Target, a cupin type-2 domain-containing protein from Paenibacillus: MDIQHFSAGPHPHPYPNSPFTKKILFQEPGRVVFVLTFDPGQQLPVHKHPGACLYATLLEGAGTVYADGQGVEIAHGQAIRVSGEEEFSYRSREHSKSVLYVTLIQS

Starting binder, a nanobody (VHH): QVQLVESGGGLVQVGGSLRLSCVVSGSDFSVEDIGWYRQAPGKRREMVADIEALGTPIYAGSVKGRFTISRDNAKKTSYLQMNNVKPEDTGVYYCRLESRDDYWGQGTQVTVSS

Backbone model:
């Protein structure tokens, strides 16, 4: 059993000017589990995960998920599944921090 | 012990090109994310580009279309191709290995001159 702890607060690491923060919890060939933390209005830029599938749960806050340019609002407690063949991005709401718990699994 | 060594920095003319390299040792590089950051004098360190093990590259808006990040897992190396450089690209460039423990290189200086 391997337990990883994280805080939903500010960056736990020394790079103070990142547009968002990533904390790796588990990392293995073909799968990774990590947490993204956003200050209000911050954005994860558009990218893809070819050959993998993205599962994410919003643990805190609210924002907009984009898949191939289609935006859907999500709030805490909601979960998403995005195909790796879709362009993915996320923007935290202007008045909300976000904590996004993400699992990527390669097919 | 994980080590990151940047190289390829130096003096480059405005509008020119420069290629930075980051060689990583002591890790399972192929499953880890790698990024490039920079710090100009009197400013905070900022993200330039990031490439996930399972994903396509991510760029800061200020460099998109001019810089290209890549990785060679066999050589445990990341590259940052800097094209059409501008005076504001001057700074120390650091590579970062994103794993369960976060690692940084010592940095390489890039100076853009007219």
């Amino acid at each position: 059993m391997d337990i990883q702890h994280f805080s939903a607060g500010p960056h736990p690491h020394p790079y103070p000017n990142s547009p968002f923060t990533k904390k790796i919890l588990f990392q293995e060939p073909g799968r990774v589990v990590f947490v993204l933390t956003f200050d209000p209005g911050q954005q994860l830029p558009v990218h893809k995960h070819p050959g993998a599938c993205l599962y994410a749960t919003l643990l805190e806050g609210a924002g907009t998920v984009y898949a191939d340019g289609q935006g859907v609002e999500i709030a805490h407690g909601q979960a998403i599944r995005v195909s790796g063949e879709e362009e993915f991005s996320y923007r935290s709401r202007e008045h909300s921090k976000s904590v996004l718990y993400v699992t990527l699994i390669q097919s | 012990q994980v080590q990151l060594v940047e190289s390829g920095g130096g003096l480059v003319q405005v509008g020119g090109s420069l290629r930075l390299s980051c060689v990583v040792s002591g890790s399972d590089f192929s499953v880890e994310d790698i990024g490039w950051y920079r710090q100009a004098p009197g400013k905070r360190r900022e993200m330039v580009a990031d490439i996930e093990a399972l994903g396509t590259p991510i760029y800061a808006g200020s460099v998109k279309g001019r810089f290209t990040i890549s990785r060679d897992n066999a050589k445990k190396t990341s590259y940052l191709q800097m094209n059409n450089v501008k005076p504001e690209d001057t700074g120390v460039y650091y590579c970062r290995l994103e794993s369960r423990d976060d690692y940084w290189g010592q940095g390489t200086q890039v100076t853009v001159s007219s």

The site combines target strand residues, including K22, I24 and Q27, with loops around Y15, P29 and H49. The starting binder surrounds the target's K22 with the acidic D33, D50, E52 and E98, while its CDR2 lies along the target's H47 to P50.

All structures and binding effects here come from computation, not experiment. Residues are numbered sequentially along each chain, not by an antibody scheme. Each trial mutates the template, meaning the best binder so far.

Trial 1. What does D33W+R96Y, in CDR1 and CDR3, do?

Result: The predicted effect is strongly negative, and no reliable pose emerges. D33 forms a salt bridge with the target's K22, while R96 only grazes the target's Y15 and K22. Trading the acid for a bulky, neutral ring may be the problem, but the two mutations cannot be separated.

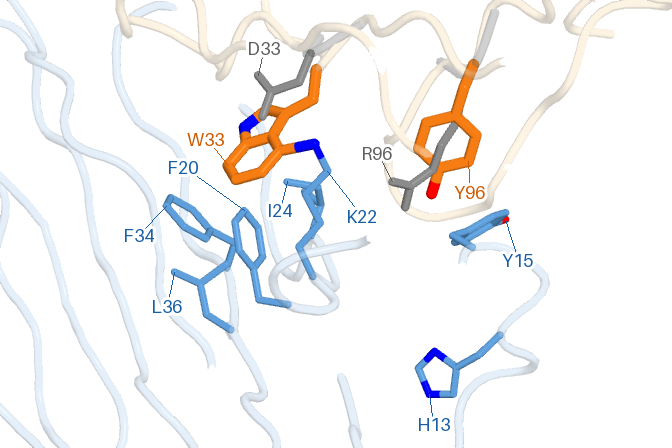
D33W+R96Y near the target's Y15, F20 and K22, with old side chains gray, new ones orange and target residues blue. Each close-up shows one of several predicted models, with close polar atoms joined by dashes; some don't hold up in repeat predictions, and the text doesn't count them.

Trial 2. How does L54N in CDR2 fare?

Result: This mutation alone has a large negative predicted effect, leaving the binder's placement uncertain. Leucine rests against the target's G30. Asparagine is similar in size but polar, which suggests that this spot needs a nonpolar side chain.

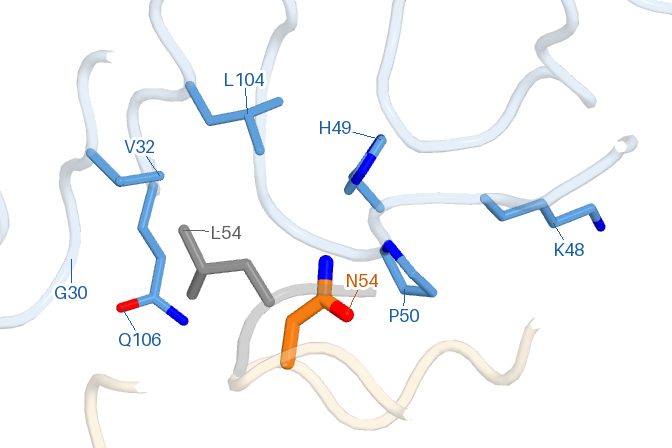
L54N overlaid on the template's pose, near the target's G30, V32 and L104.

Trial 3. What follows from P57E+S99D, in CDR2 and CDR3?

Result: The prediction is strongly negative, without a dependable pose. P57 only brushes the target's V46 and H47, and S99 its I24 and Q27, so lost contacts explain little. Freeing the proline's backbone or adding charge to an already acidic surface could be responsible.

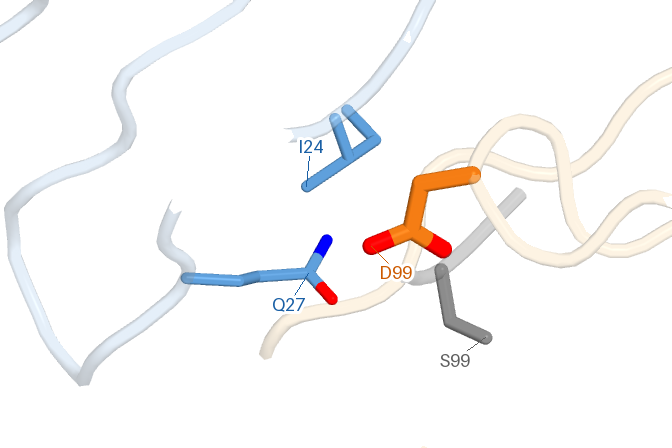
S99D overlaid on the template's pose, beside the target's I24 and Q27.

Trial 4. What happens with E52Y+G55K, both in CDR2?

Result: The predicted effect is very negative, and the complex cannot be modelled with confidence. E52 has a salt bridge to the target's K22 and a hydrogen bond to its H49; G55 skims the target's K48 and H49. Tyrosine may be too bulky, or lysine may strain a turn that relies on glycine.

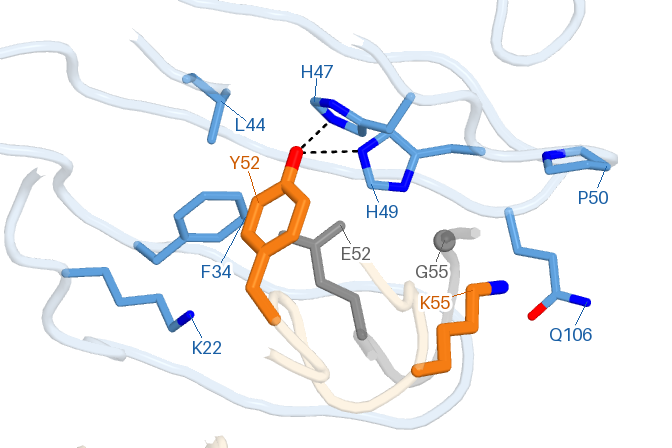
E52Y+G55K near the target's K22, F34 and H49.

Trial 5. How does E32T+E52M, in CDR1 and CDR2, compare?

Result: The predicted effect is positive, and both mutations enter the template. T32 rests on the target's Q27, as glutamate did. M52 gives up the polar bonds to the target's K22 and H49 and instead packs against its F34, H49 and L104. The binder also gains contacts from Y37 to target Y15 and from L54 to target R31, plus a backbone hydrogen bond from M47 to target S18. Flexible, nonpolar methionine plausibly suits this partly hydrophobic patch, though T32 may share the credit.

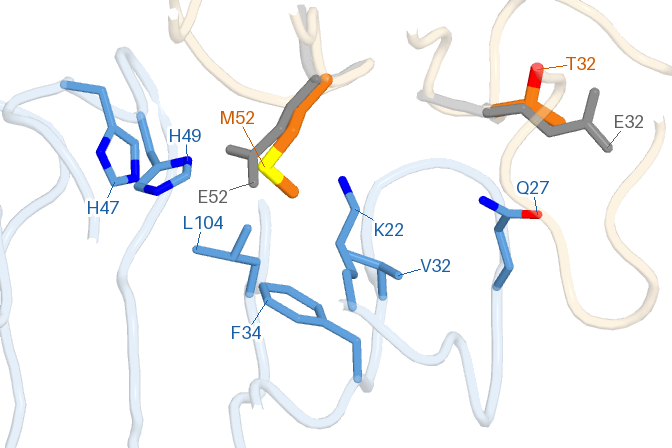
E32T+E52M near the target's Q27, F34, H49 and L104.

Trial 6. What does S99H in CDR3 do?

Result: Its predicted effect is negative. Like serine, histidine hardly reaches the target's I24 and Q27. However, the binder's E98 and R100 lose hydrogen bonds to target Q27 and L25, respectively, and M52 leaves target L104. The larger ring may unsettle the loop.

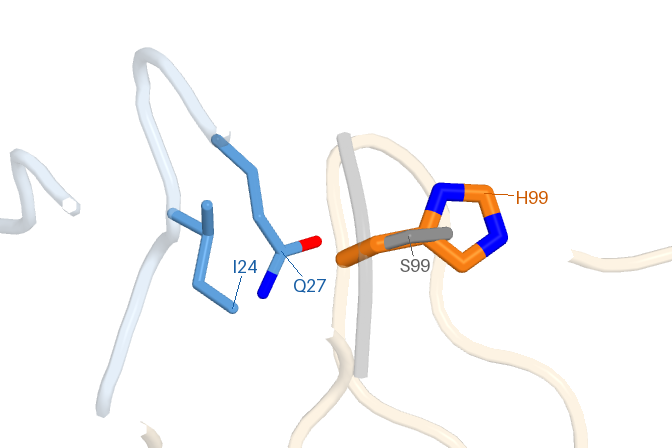
S99H beside the target's I24 and Q27.

Trial 7. What comes of T56S in CDR2?

Result: The prediction is negative. Serine keeps both the backbone and side-chain hydrogen bonds to the backbone of target K48 and still lies against that residue. It loses contact with target P50, however, and the binder's M52 again leaves target L104. Threonine's methyl group probably supplies useful packing.

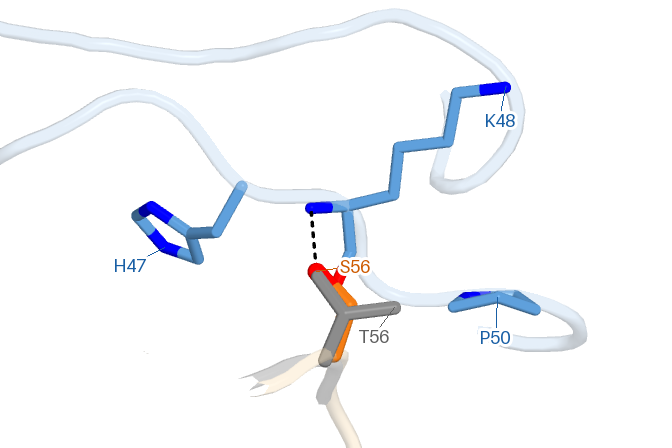
T56S beside the target's H47, K48 and P50.

Trial 8. How does E98D+S99N in CDR3 fare?

Result: The pair has a large negative predicted effect. D98 keeps the salt bridge to target K22 but loses the backbone hydrogen bond to target Q27, and N99 remains peripheral. The binder's R100 loses its bond to target L25, while V31 replaces T32 against target Q27. A shorter acid might pull the loop out of position to reach the lysine, although N99 could also contribute.

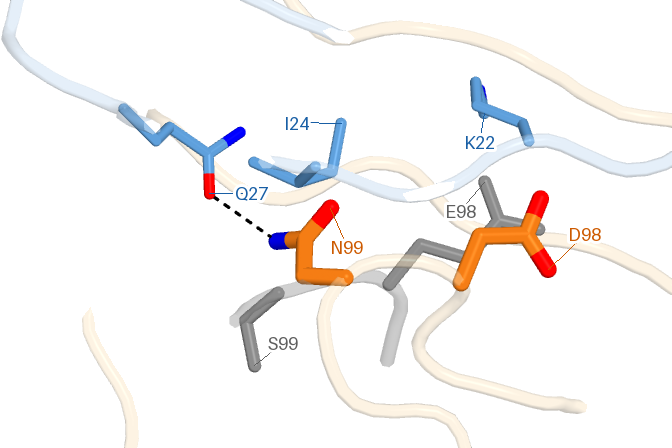
E98D+S99N near the target's K22, I24 and Q27.

Trial 9. What about D50W+R100H, in CDR2 and CDR3?

Result: The predicted effect is strongly negative, with no trustworthy pose. In the template, D50 pairs with target K22. R100 pairs with target D2, lies against Q4, I24 and L25, and hydrogen-bonds to the L25 backbone. Tryptophan could crowd the lysine while removing a partner charge, but neither mutation is tested alone.

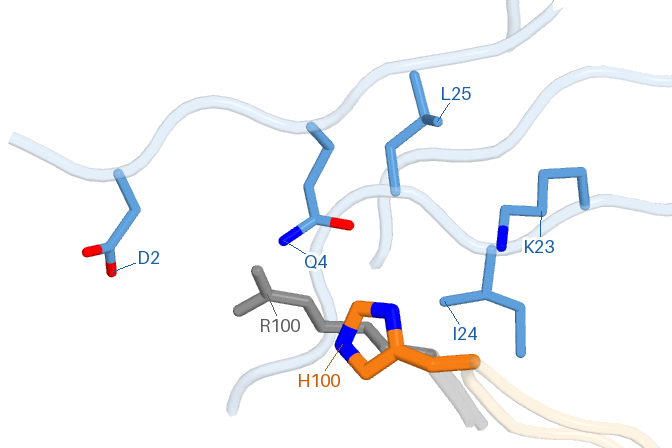
R100H near the target's D2, Q4, I24 and L25.

Trial 10. What does V31I+S99T, in CDR1 and CDR3, bring?

Result: The effect is predicted to be positive, so the template takes both mutations. I31 keeps valine's backbone hydrogen bond to target Q27 and its packing on target E28 and P29. T99, like serine, only grazes target I24 and Q27. These unchanged contacts do not explain the gain or show which mutation provides it.

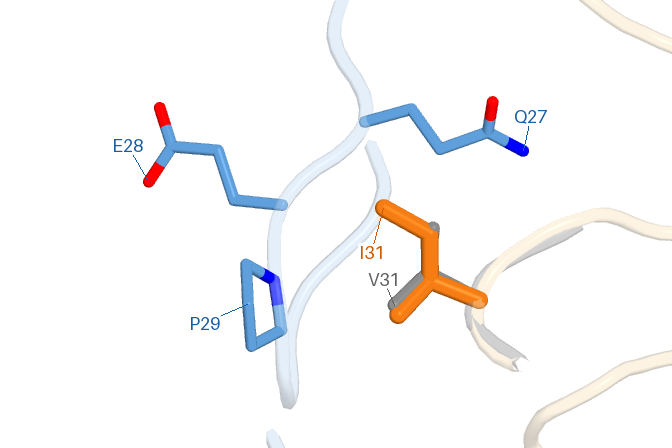
V31I beside the target's Q27, E28 and P29.

Trial 11. How does R96W+T99Q in CDR3 compare?

Result: The prediction is very negative, and the pose is unresolved. In the current template, R96 hydrogen-bonds to the backbone of target K22, while T99 makes little contact. A rigid tryptophan may be unable to reproduce that bond, and a longer residue at 99 may disturb the loop.

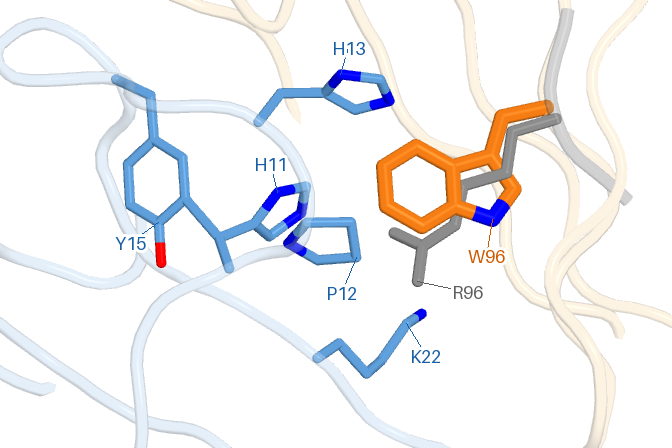
R96W near the target's H13, Y15 and K22.

Trial 12. What happens with R96N in CDR3?

Result: A negative effect is predicted. The hydrogen bond to the backbone of target K22 disappears, and asparagine finds no lasting contact in its place. The binder's R100 also stops packing on target L25. Asparagine can donate hydrogen bonds, so what it probably lacks is arginine's reach.

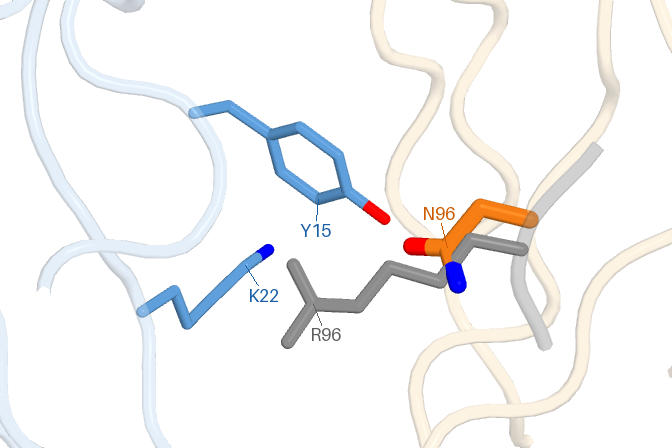
R96N near the target's Y15 and K22.

Trial 13. What follows from R100P in CDR3?

Result: The predicted effect is positive, and P100 joins the template. Proline retains the backbone hydrogen bond to target K23 and the packing on target I24. It gives up the salt bridge to target D2 and the contacts with Q4 and L25, while the binder's I31 loses its backbone bond to target Q27. Contacts alone cannot account for the improvement; proline may stiffen CDR3 in a shape that fits the target strand.

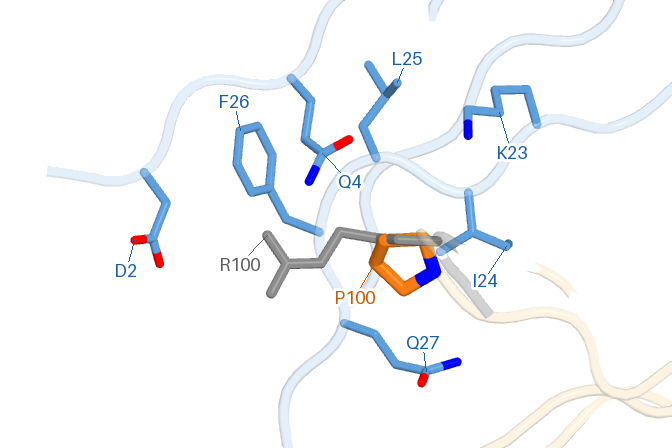
R100P near the target's D2, Q4, K23, I24 and L25.

Trial 14. How does T56A in CDR2 fare?

Result: The predicted effect is negative. Only the backbone-to-backbone hydrogen bond with target K48 survives. Alanine has no hydroxyl for the side-chain bond and no longer packs on target K48 or P50. Together with T56S, this suggests that threonine's branched shape matters, since a hydroxyl alone does not suffice.

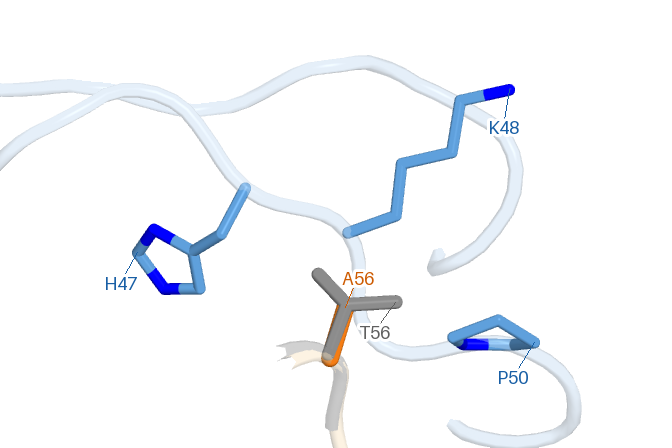
T56A beside the target's H47, K48 and P50.

Trial 15. What does D50E+I58S in CDR2 do?

Result: The predicted effect is strongly negative, and the binder adopts a different pose. D50's salt bridge to target K22 is gone, as is I58's packing on target F20, P45 and H47. Both new residues lie against target Y15 instead. Either a longer acid or the loss of a hydrophobic anchor could drive the shift.

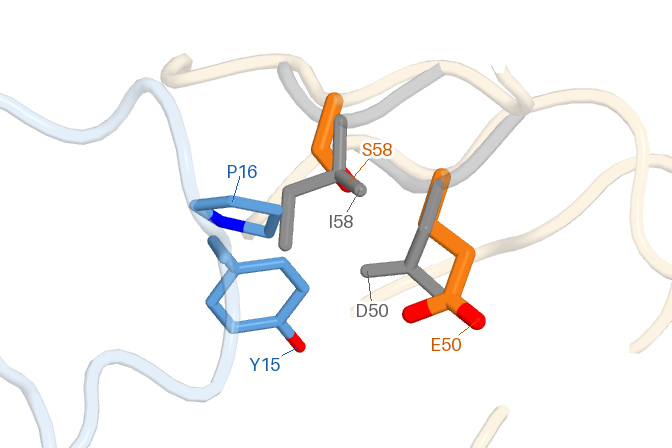
D50E+I58S near the target's Y15 and P16, with the two models superimposed.

Trial 16. What comes of Y59F in CDR2?

Result: The predicted effect is neutral, and the template keeps tyrosine. Either ring only brushes target P45, so the hydroxyl seems to matter little. The binder's L54 loses contact with target R31 at no evident cost.

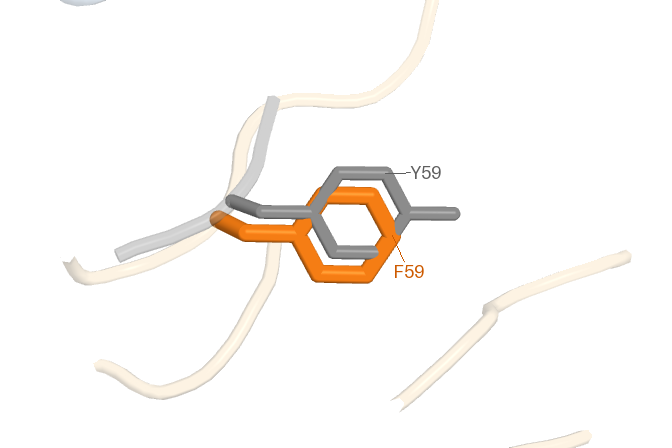
Y59F, with no target residue close enough to be drawn.

Trial 17. How does T32G+I58V, in CDR1 and CDR2, compare?

Result: On balance, the prediction is negative. Glycine nearly loses touch with target Q27, and valine keeps target P45 and H47 but no longer reaches F20. The binder's M52 moves from target H49 to L104. Hydrogen bonds gained from the binder's I31 to target Q27 and from W104 to target Y15 do not compensate. Reduced packing at either mutated position could explain the decline.

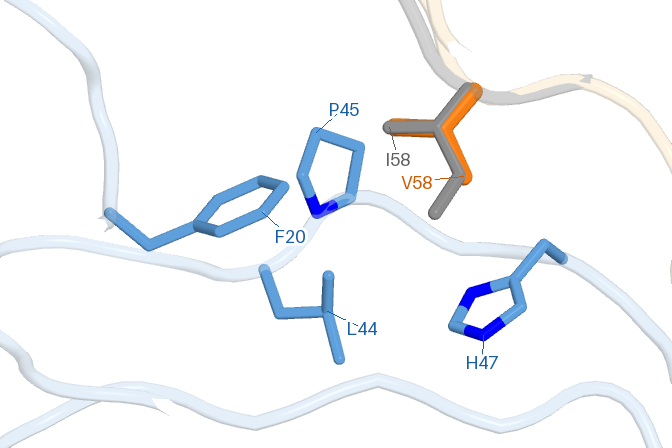
I58V near the target's F20, P45 and H47.

The best design overall carries V31I+E32T+E52M+S99T+R100P. It is predicted to be far better than the start, with moderate confidence in the modelled interface.

Final binder: QVQLVESGGGLVQVGGSLRLSCVVSGSDFSITDIGWYRQAPGKRREMVADIMALGTPIYAGSVKGRFTISRDNAKKTSYLQMNNVKPEDTGVYYCRLETPDDYWGQGTQVTVSS

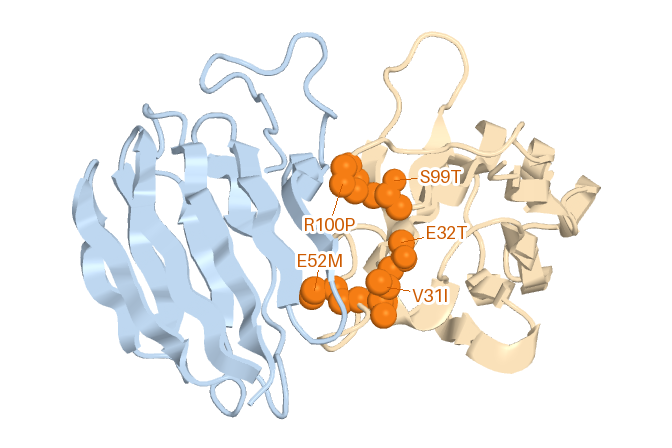
The whole final complex, with the target pale blue, the binder pale orange and side chains that differ from the start shown as orange spheres.

For this target, the predictions favor a binder that surrounds the target's K22 with the acids D33, D50 and E98 and reaches its backbone with a long R96. Beside that charged center, they favor nonpolar packing from CDR2: M52 against target H47 and H49, L54 against target R31, L104 and Q106, and I58 against target F20, P45 and H47. Binder position 56 prefers threonine, which both hydrogen-bonds to target K48 and packs on P50.

At the edges, the favored binder sets I31 and T32 against target Q27 to P29, keeps position 99 small and neutral, and places P100 along target K23 and I24. Its framework residues Y37, R44, R45 and M47 cover the target loop from Y15 to F20.

The clearest things to avoid in the binder are asparagine at 54 or 96, histidine at 99 and a smaller side chain at 56. The predictions also disfavor aromatics at 33, 50, 52 or 96, changing the length of the acids at 50 or 98, and shrinking 32 or 58, although that evidence comes only from paired mutations.